# Nanobody design against a Streptomyces mirabilis cysteine hydrolase family protein

The target is a cysteine hydrolase family protein from Streptomyces mirabilis.

Target sequence: MLLIDTVNDVFSEAGKAYRVYKEEFERIGILENLKTLLARAREQGCPVFHAPMSYTESDYTTWKHVSGVHHEMFDNRLFAEGSWGAHFHPDLAPADGEIVIAPHKNIDVLANTDLEVQMRQQDVEYIAVTGMVGTMCVESTARSCMEHGFHVTTSRTRQQPSADALHTTP

Starting nanobody, numbered sequentially along the chain: QVQLVESGGGLVQAGGSLRLSCAASGSISSDLPLGWYRQAPGKQRDFLAVIEANGNTYYADSVKGRFTISRDNAKNTAYLQMNSLKVEDTAVYYCAAFSLYPTIKYYWGQGTQVTVSS

This is the structural model for those sequences.
Amino acid sequence: MLLIDTVNDVFSEAGKAYRVYKEEFERIGILENLKTLLARAREQGCPVFHAPMSYTESDYTTWKHVSGVHHEMFDNRLFAEGSWGAHFHPDLAPADGEIVIAPHKNIDVLANTDLEVQMRQQDVEYIAVTGMVGTMCVESTARSCMEHGFHVTTSRTRQQPSADALHTTP
Amino acid sequence: QVQLVESGGGLVQAGGSLRLSCAASGSISSDLPLGWYRQAPGKQRDFLAVIEANGNTYYADSVKGRFTISRDNAKNTAYLQMNSLKVEDTAVYYCAAFSLYPTIKYYWGQGTQVTVSS
């Protein structure tokens, strides 16, 4: 099970990104659904991977090629290293033996992180890609994992028509 | 050993005020975010406020303008000033500390009861 961006900036009230996705977050009940799915994965002894987004002061100040989505995140200083916003939501925090991958800087969590190495070292063939945001980080990562030869599933907590098509493709 | 100890809870009339303290001891770094949560009977734990070592603060909408979080970094202590208390503020109040490095560990106090009477 992969949990994307289960940090306070996204998942907690007063998180800098929480209000942007509040209606979707509350309509789907994603926090409660992720808690249930995570508990089931732990009971079954499934490998759990946590994929935080985090930016350093150097990232905010030195990037010369800032995309539209990075402009918004940088202008508001989302996911600032050491801030409460960059820490995991308490109800979804990593347990002992769960894997926290290197912080992703871009939308695709597989790109430029240790995620693939960590999944391969755990003999992962099937990955449930979960977290936020479904149309961005989750979708991009799901597609990238499929292109790298994983069997990709979306959890029942994610309702994405394009992601349903990905379930049938290794 | 890491400990978070809450104090200052009790019984107060609606419209009254209380000040909660959370003393962090042991190996808790003074650069960690410190926060306050509460849990009413039969409800899930709610976020209230957090303060970072640099003084940045975050508040839940339900308490913004009534509650003020502050910290004393020299004492590694967080404070929650609660004004204009309402009956719905009745809960057990928990202090938390958030560590990401070197290991991800979240520390919780034992809680202090706050009861607001009408």

All structures and effects on binding described here are computed predictions, not measurements.

1. Y106R, in the binder's CDR3, makes predicted affinity fall sharply. The tyrosine lies against target H87, F88, P90 and A93 and hydrogen bonds to the F88 backbone. With arginine, the binder cannot be placed reliably, which suggests that a flexible, charged side chain is a poor substitute for the ring. The starting design remains the running best.

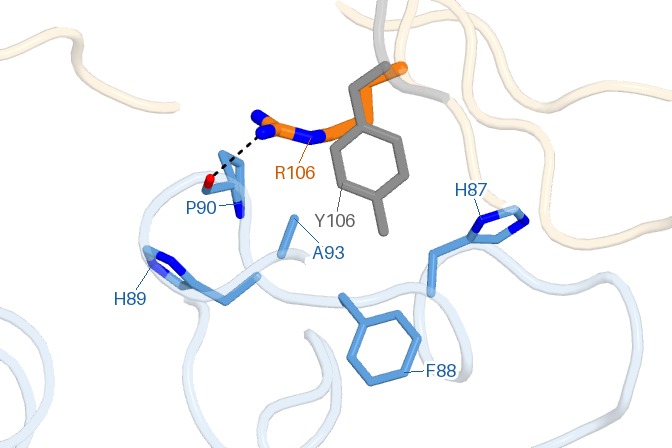
Y106R beside target H87, F88, H89, P90 and A93, with the old side chain gray, the new one orange and target residues blue. Only one of the repeated predictions is pictured each time, with dashes for its possible hydrogen bonds; some don't hold up in repeat predictions, and the text doesn't count them.

2. Y58K in CDR2 and L100S in CDR3 together are predicted to strengthen binding. Lysine keeps the tyrosine's contacts with target A14 and W84, while serine gives up the leucine's contact with target H87 and only grazes G82. Binder Y37 gains a hydrogen bond to target W84, and the binder's S99 backbone gains one to H87. The interface may settle better overall, but neither change can be credited alone. Both enter the running best.

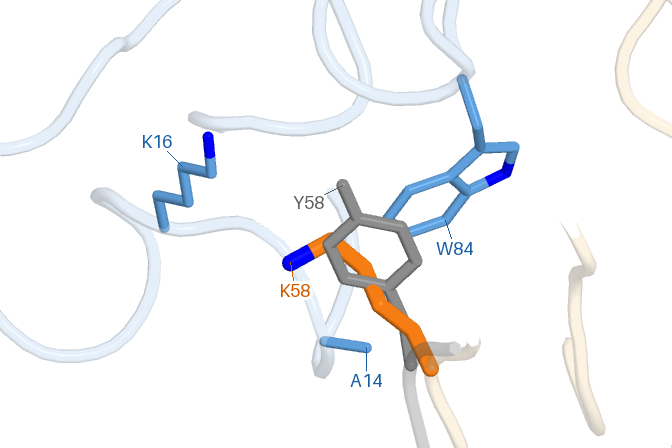
Y58K with target A14, K16 and W84.

3. V50I and Y59Q, both in CDR2, bring a predicted loss. Isoleucine touches target W84 as valine does, and binder position 59 stays at the fringe of target A14. These contacts do not explain the result, and neither change is kept.

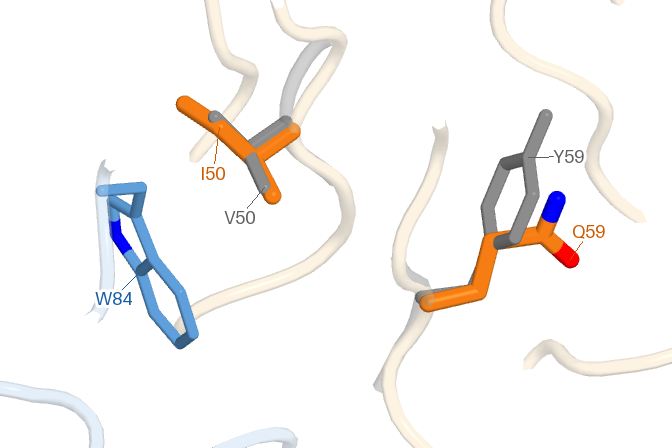
V50I and Y59Q with target W84.

4. P33F in CDR1, combined with Y106R, is predicted to weaken binding greatly. In the running best, the proline rests on target S83 and W84, and the tyrosine hydrogen bonds to target N8 and the F88 backbone. The variant has no dependable placement. Y106R does the same alone in step 1, so little can be learned about P33F. Both are dropped.

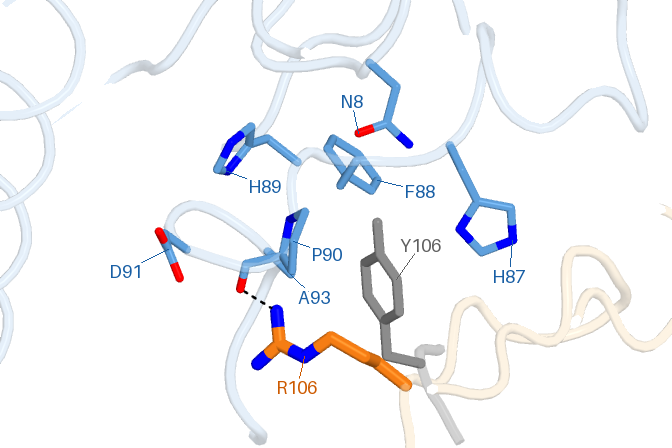
Y106R among target N8, H87, F88, H89, P90, D91 and A93.

5. With E52R in CDR2, predicted affinity falls steeply. The glutamate sits against target S83 and W84 and hydrogen bonds to the W84 backbone. Arginine is longer, and its side chain donates hydrogen bonds where glutamate accepts them, which may be why no convincing complex emerges. The running best keeps E52.

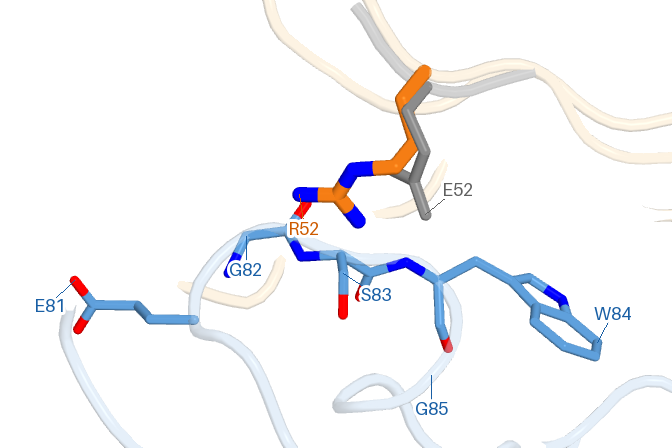
E52R, with the variant laid onto the earlier design's pose, beside target E81 to G85.

6. P33I in CDR1 and T103R in CDR3 give a predicted gain. Isoleucine only brushes target G82, S83 and W84, a looser contact than proline makes. Arginine reaches target P52 and H87, where threonine has no lasting partner. Binder S100 also settles against target G82, while binder Y37 loses its hydrogen bond to W84. The new CDR3 contacts may help, though the changes are not tested separately. Both carry forward.

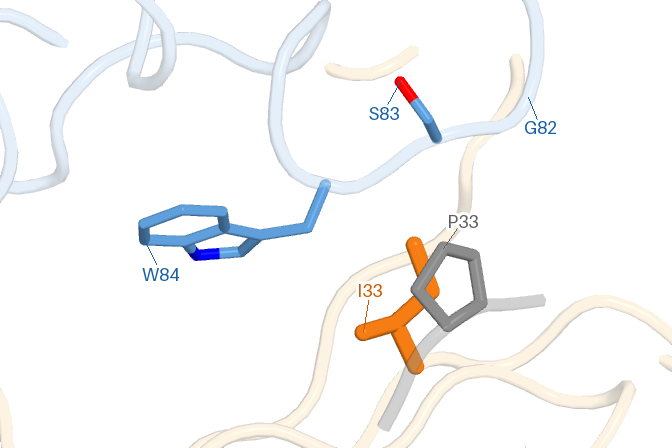
P33I next to target G82, S83 and W84.

7. Predicted affinity rises with F98L and R103P, both in CDR3. Leucine keeps the phenylalanine's contact with target H87 but leaves W84, which binder I33 now meets more closely. Proline gives up the arginine's contacts with target P52 and H87, so these appear dispensable. It may stiffen the loop in a useful shape, but the contacts alone do not account for the gain. This pair joins the running best.

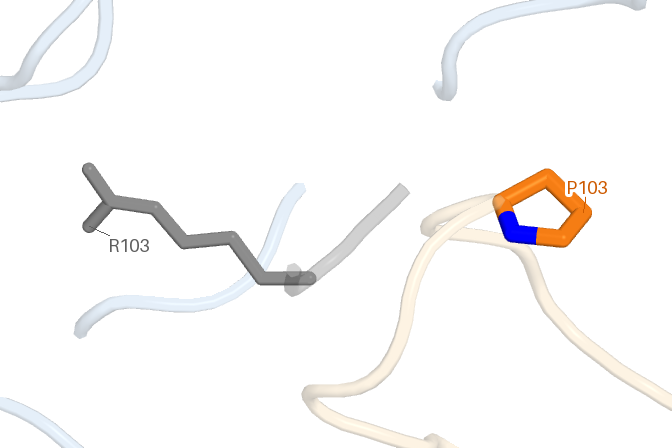
R103P, with the old binder laid onto the new pose and no target residue near enough to draw.

8. K105H and Y106M, neighbours in CDR3, are predicted to weaken binding. Binder position 105 makes only glancing contact with either side chain. Methionine keeps target P90 but loses the tyrosine's hydrogen bonds to N8 and the F88 backbone, along with its contacts on F88, H89 and A93. That smaller footprint is the likelier cause, and the running best is unchanged.

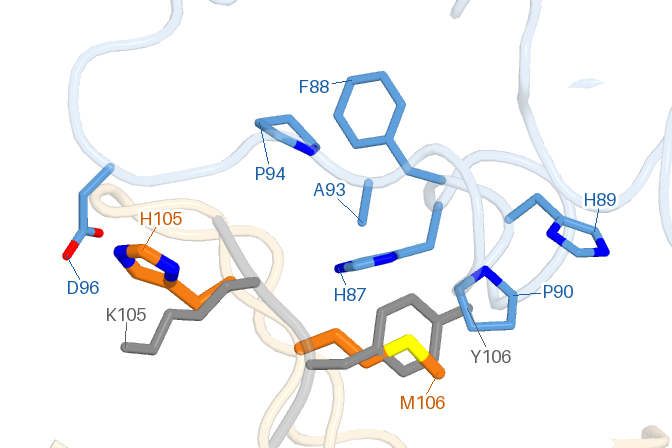
Y106M and K105H with target H87 to P90, A93, P94 and D96.

9. I33Q in CDR1 and Y106F in CDR3 produce a large predicted loss. Glutamine adds hydrogen bonds to the target backbone from G82 to W84. Phenylalanine preserves the ring contacts but, lacking a hydroxyl, bonds to neither target N8 nor F88. Binder F47 and D61 also lose contacts with target E13. The hydroxyl may matter, as may the cost of burying a polar glutamine. Neither change is retained.

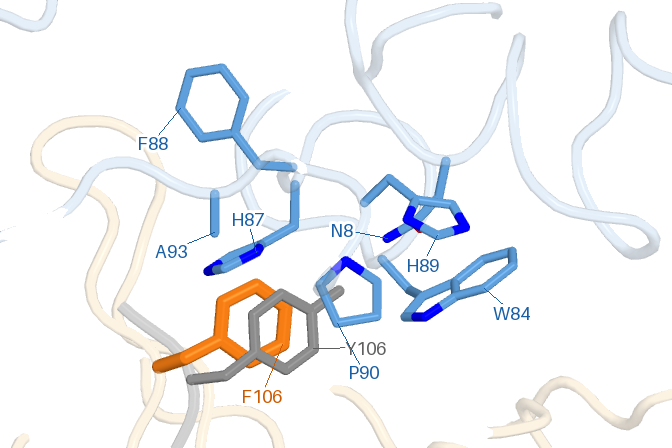
Y106F amid target N8, W84, H87 to P90 and A93.

10. S100Y with Y106N, both in CDR3, lowers predicted affinity. Where serine scarcely reaches target H87, the new tyrosine contacts E81, G82, A86 and H87 and hydrogen bonds to target S54 and the G82 backbone. The short asparagine, however, loses the hydrogen bonds of binder Y106 and only skims its site. The added contacts apparently fail to compensate, and both changes are discarded.

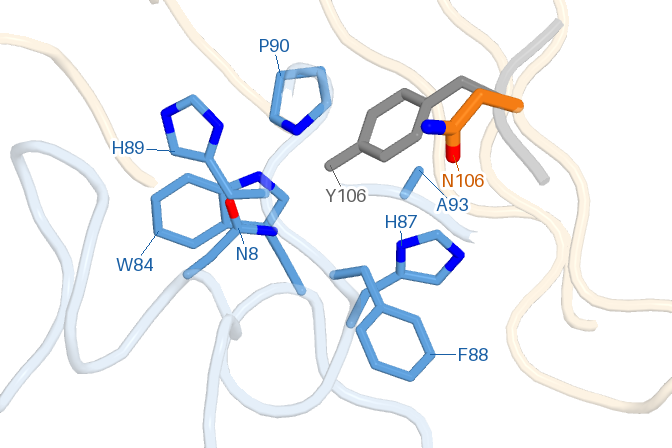
Y106N with target N8, W84, H87 to P90 and A93.

11. E52Y in CDR2 and K105R in CDR3 are predicted to weaken binding severely. The variant's position on the target is too uncertain to read contacts from. K105R is a conservative change at the interface's edge, so suspicion falls on losing the glutamate's bond to the target W84 backbone, in line with step 5. The running best stands.

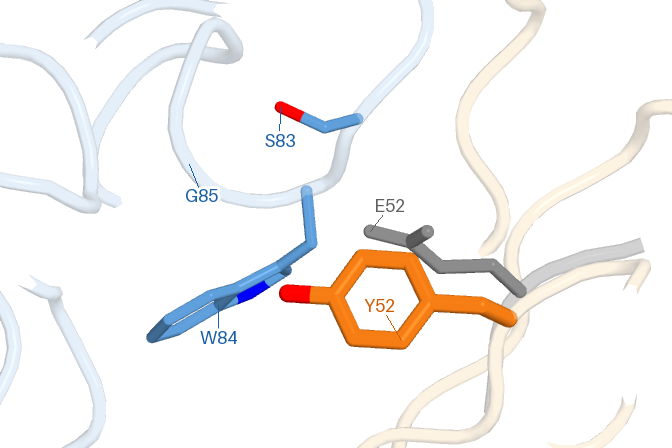
E52Y beside target S83, W84 and G85.

12. The CDR3 changes S100T and Y106R bring a steep fall in predicted affinity. Threonine picks up target G82. Arginine keeps the hydrogen bond to the target F88 backbone and the contact with P90, but loses N8, H89 and A93. The salt bridge from binder R45 to target D91 also disappears. The backbone bond alone seems unable to replace the tyrosine, and neither change carries forward.

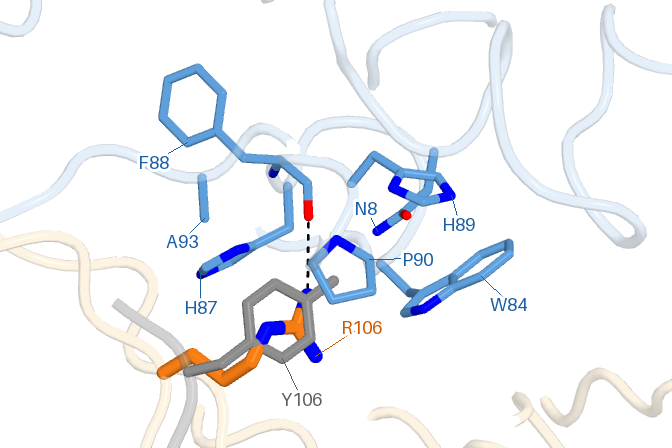
Y106R near target N8, W84, H87 to P90 and A93.

13. For I33Y in CDR1 and I104Y in CDR3, the result is a predicted loss. Binder Y33 adds hydrogen bonds to the target's G82 and S83 backbone, and binder Y104 spreads from target F88 to H87 and V100. Despite these additions the design fares worse, perhaps because the larger rings strain the fit. The running best keeps both isoleucines.

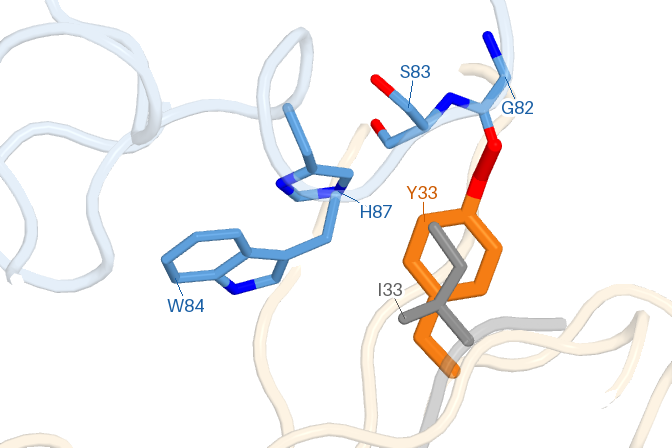
I33Y with target G82, S83, W84 and H87.

14. I104S, alone in CDR3, is predicted to strengthen binding. Isoleucine simply leans on target F88. Serine keeps that contact and adds hydrogen bonds to target H87 and the F88 backbone, while binder P103 comes to rest on target V100. A small hydroxyl side chain probably suits these polar groups better than a branched hydrocarbon. The variant becomes the running best.

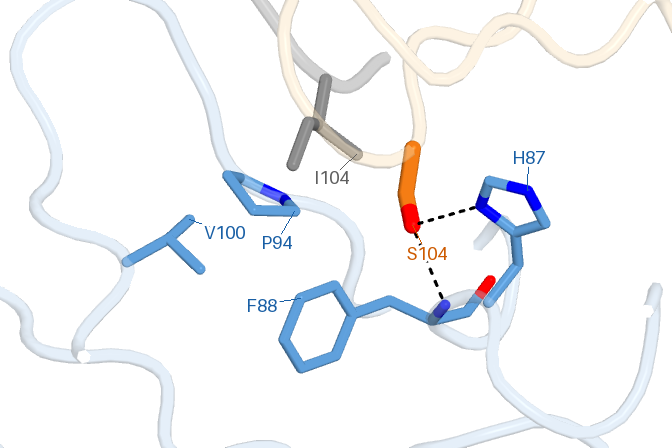
I104S beside target H87, F88, P94 and V100.

15. Predicted affinity falls with S99A and K105L, both in CDR3. Where the old residues hardly reach the target, the new ones hydrogen bond to its H87 through their backbones, as does binder P103. Meanwhile binder S104 loses its bonds to target H87 and F88, suggesting that the loop shifts into a less favorable arrangement. Neither change is kept.

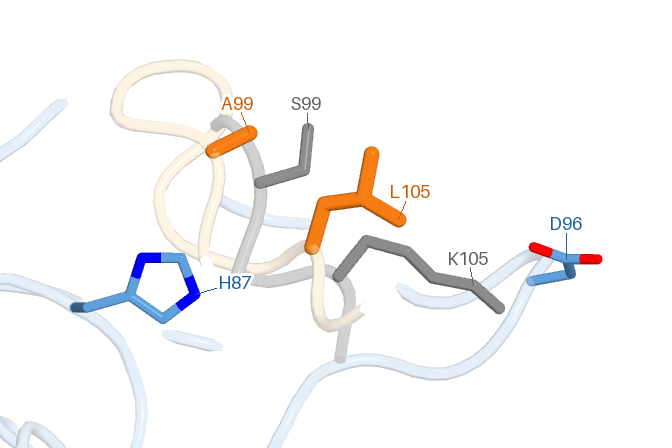
S99A and K105L with target H87 and D96.

The best design overall comes from step 14. It carries P33I, Y58K, F98L, L100S, T103P and I104S, with a confidently modelled interface and a large predicted gain over the start.

Final sequence: QVQLVESGGGLVQAGGSLRLSCAASGSISSDLILGWYRQAPGKQRDFLAVIEANGNTKYADSVKGRFTISRDNAKNTAYLQMNSLKVEDTAVYYCAALSSYPPSKYYWGQGTQVTVSS

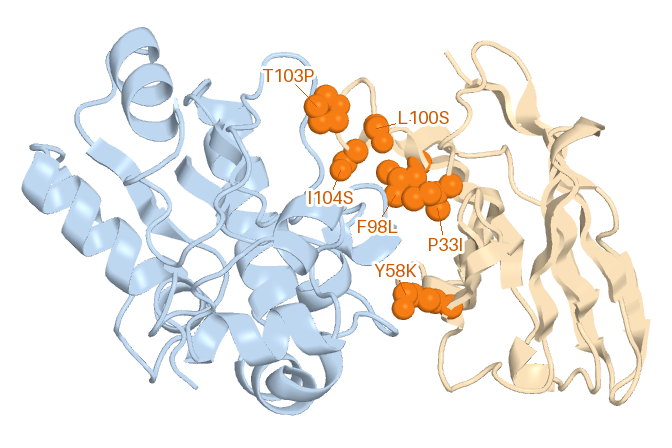
The whole final complex, with the target pale blue, the binder pale orange and side chains that differ from the start as orange spheres.

The predictions favor a binder that covers the target from S83 to A93 and hydrogen bonds to its backbone. At binder position 106 they favor tyrosine, whose ring lies on target H89, P90 and A93 while it bonds to N8 and F88. They also favor glutamate at 52, for the target W84 backbone, and a small, polar serine at 104, for target H87 and F88. Around these, binder I33, F47, V50 and K58 offer hydrocarbon surface to target W84, binder L98 meets target H87, and binder Y37 and W108 cover target P90. Framework Q44 and R45 add polar links to target E32, K35 and D91, though no step tests them.

The predictions argue against replacing binder Y106 or E52, since every variant that does so loses predicted affinity. They also give no support to adding bulk merely to add contacts: designs with aromatic rings at binder positions 33, 100 or 104 all fare worse, although each ring arrives alongside another change.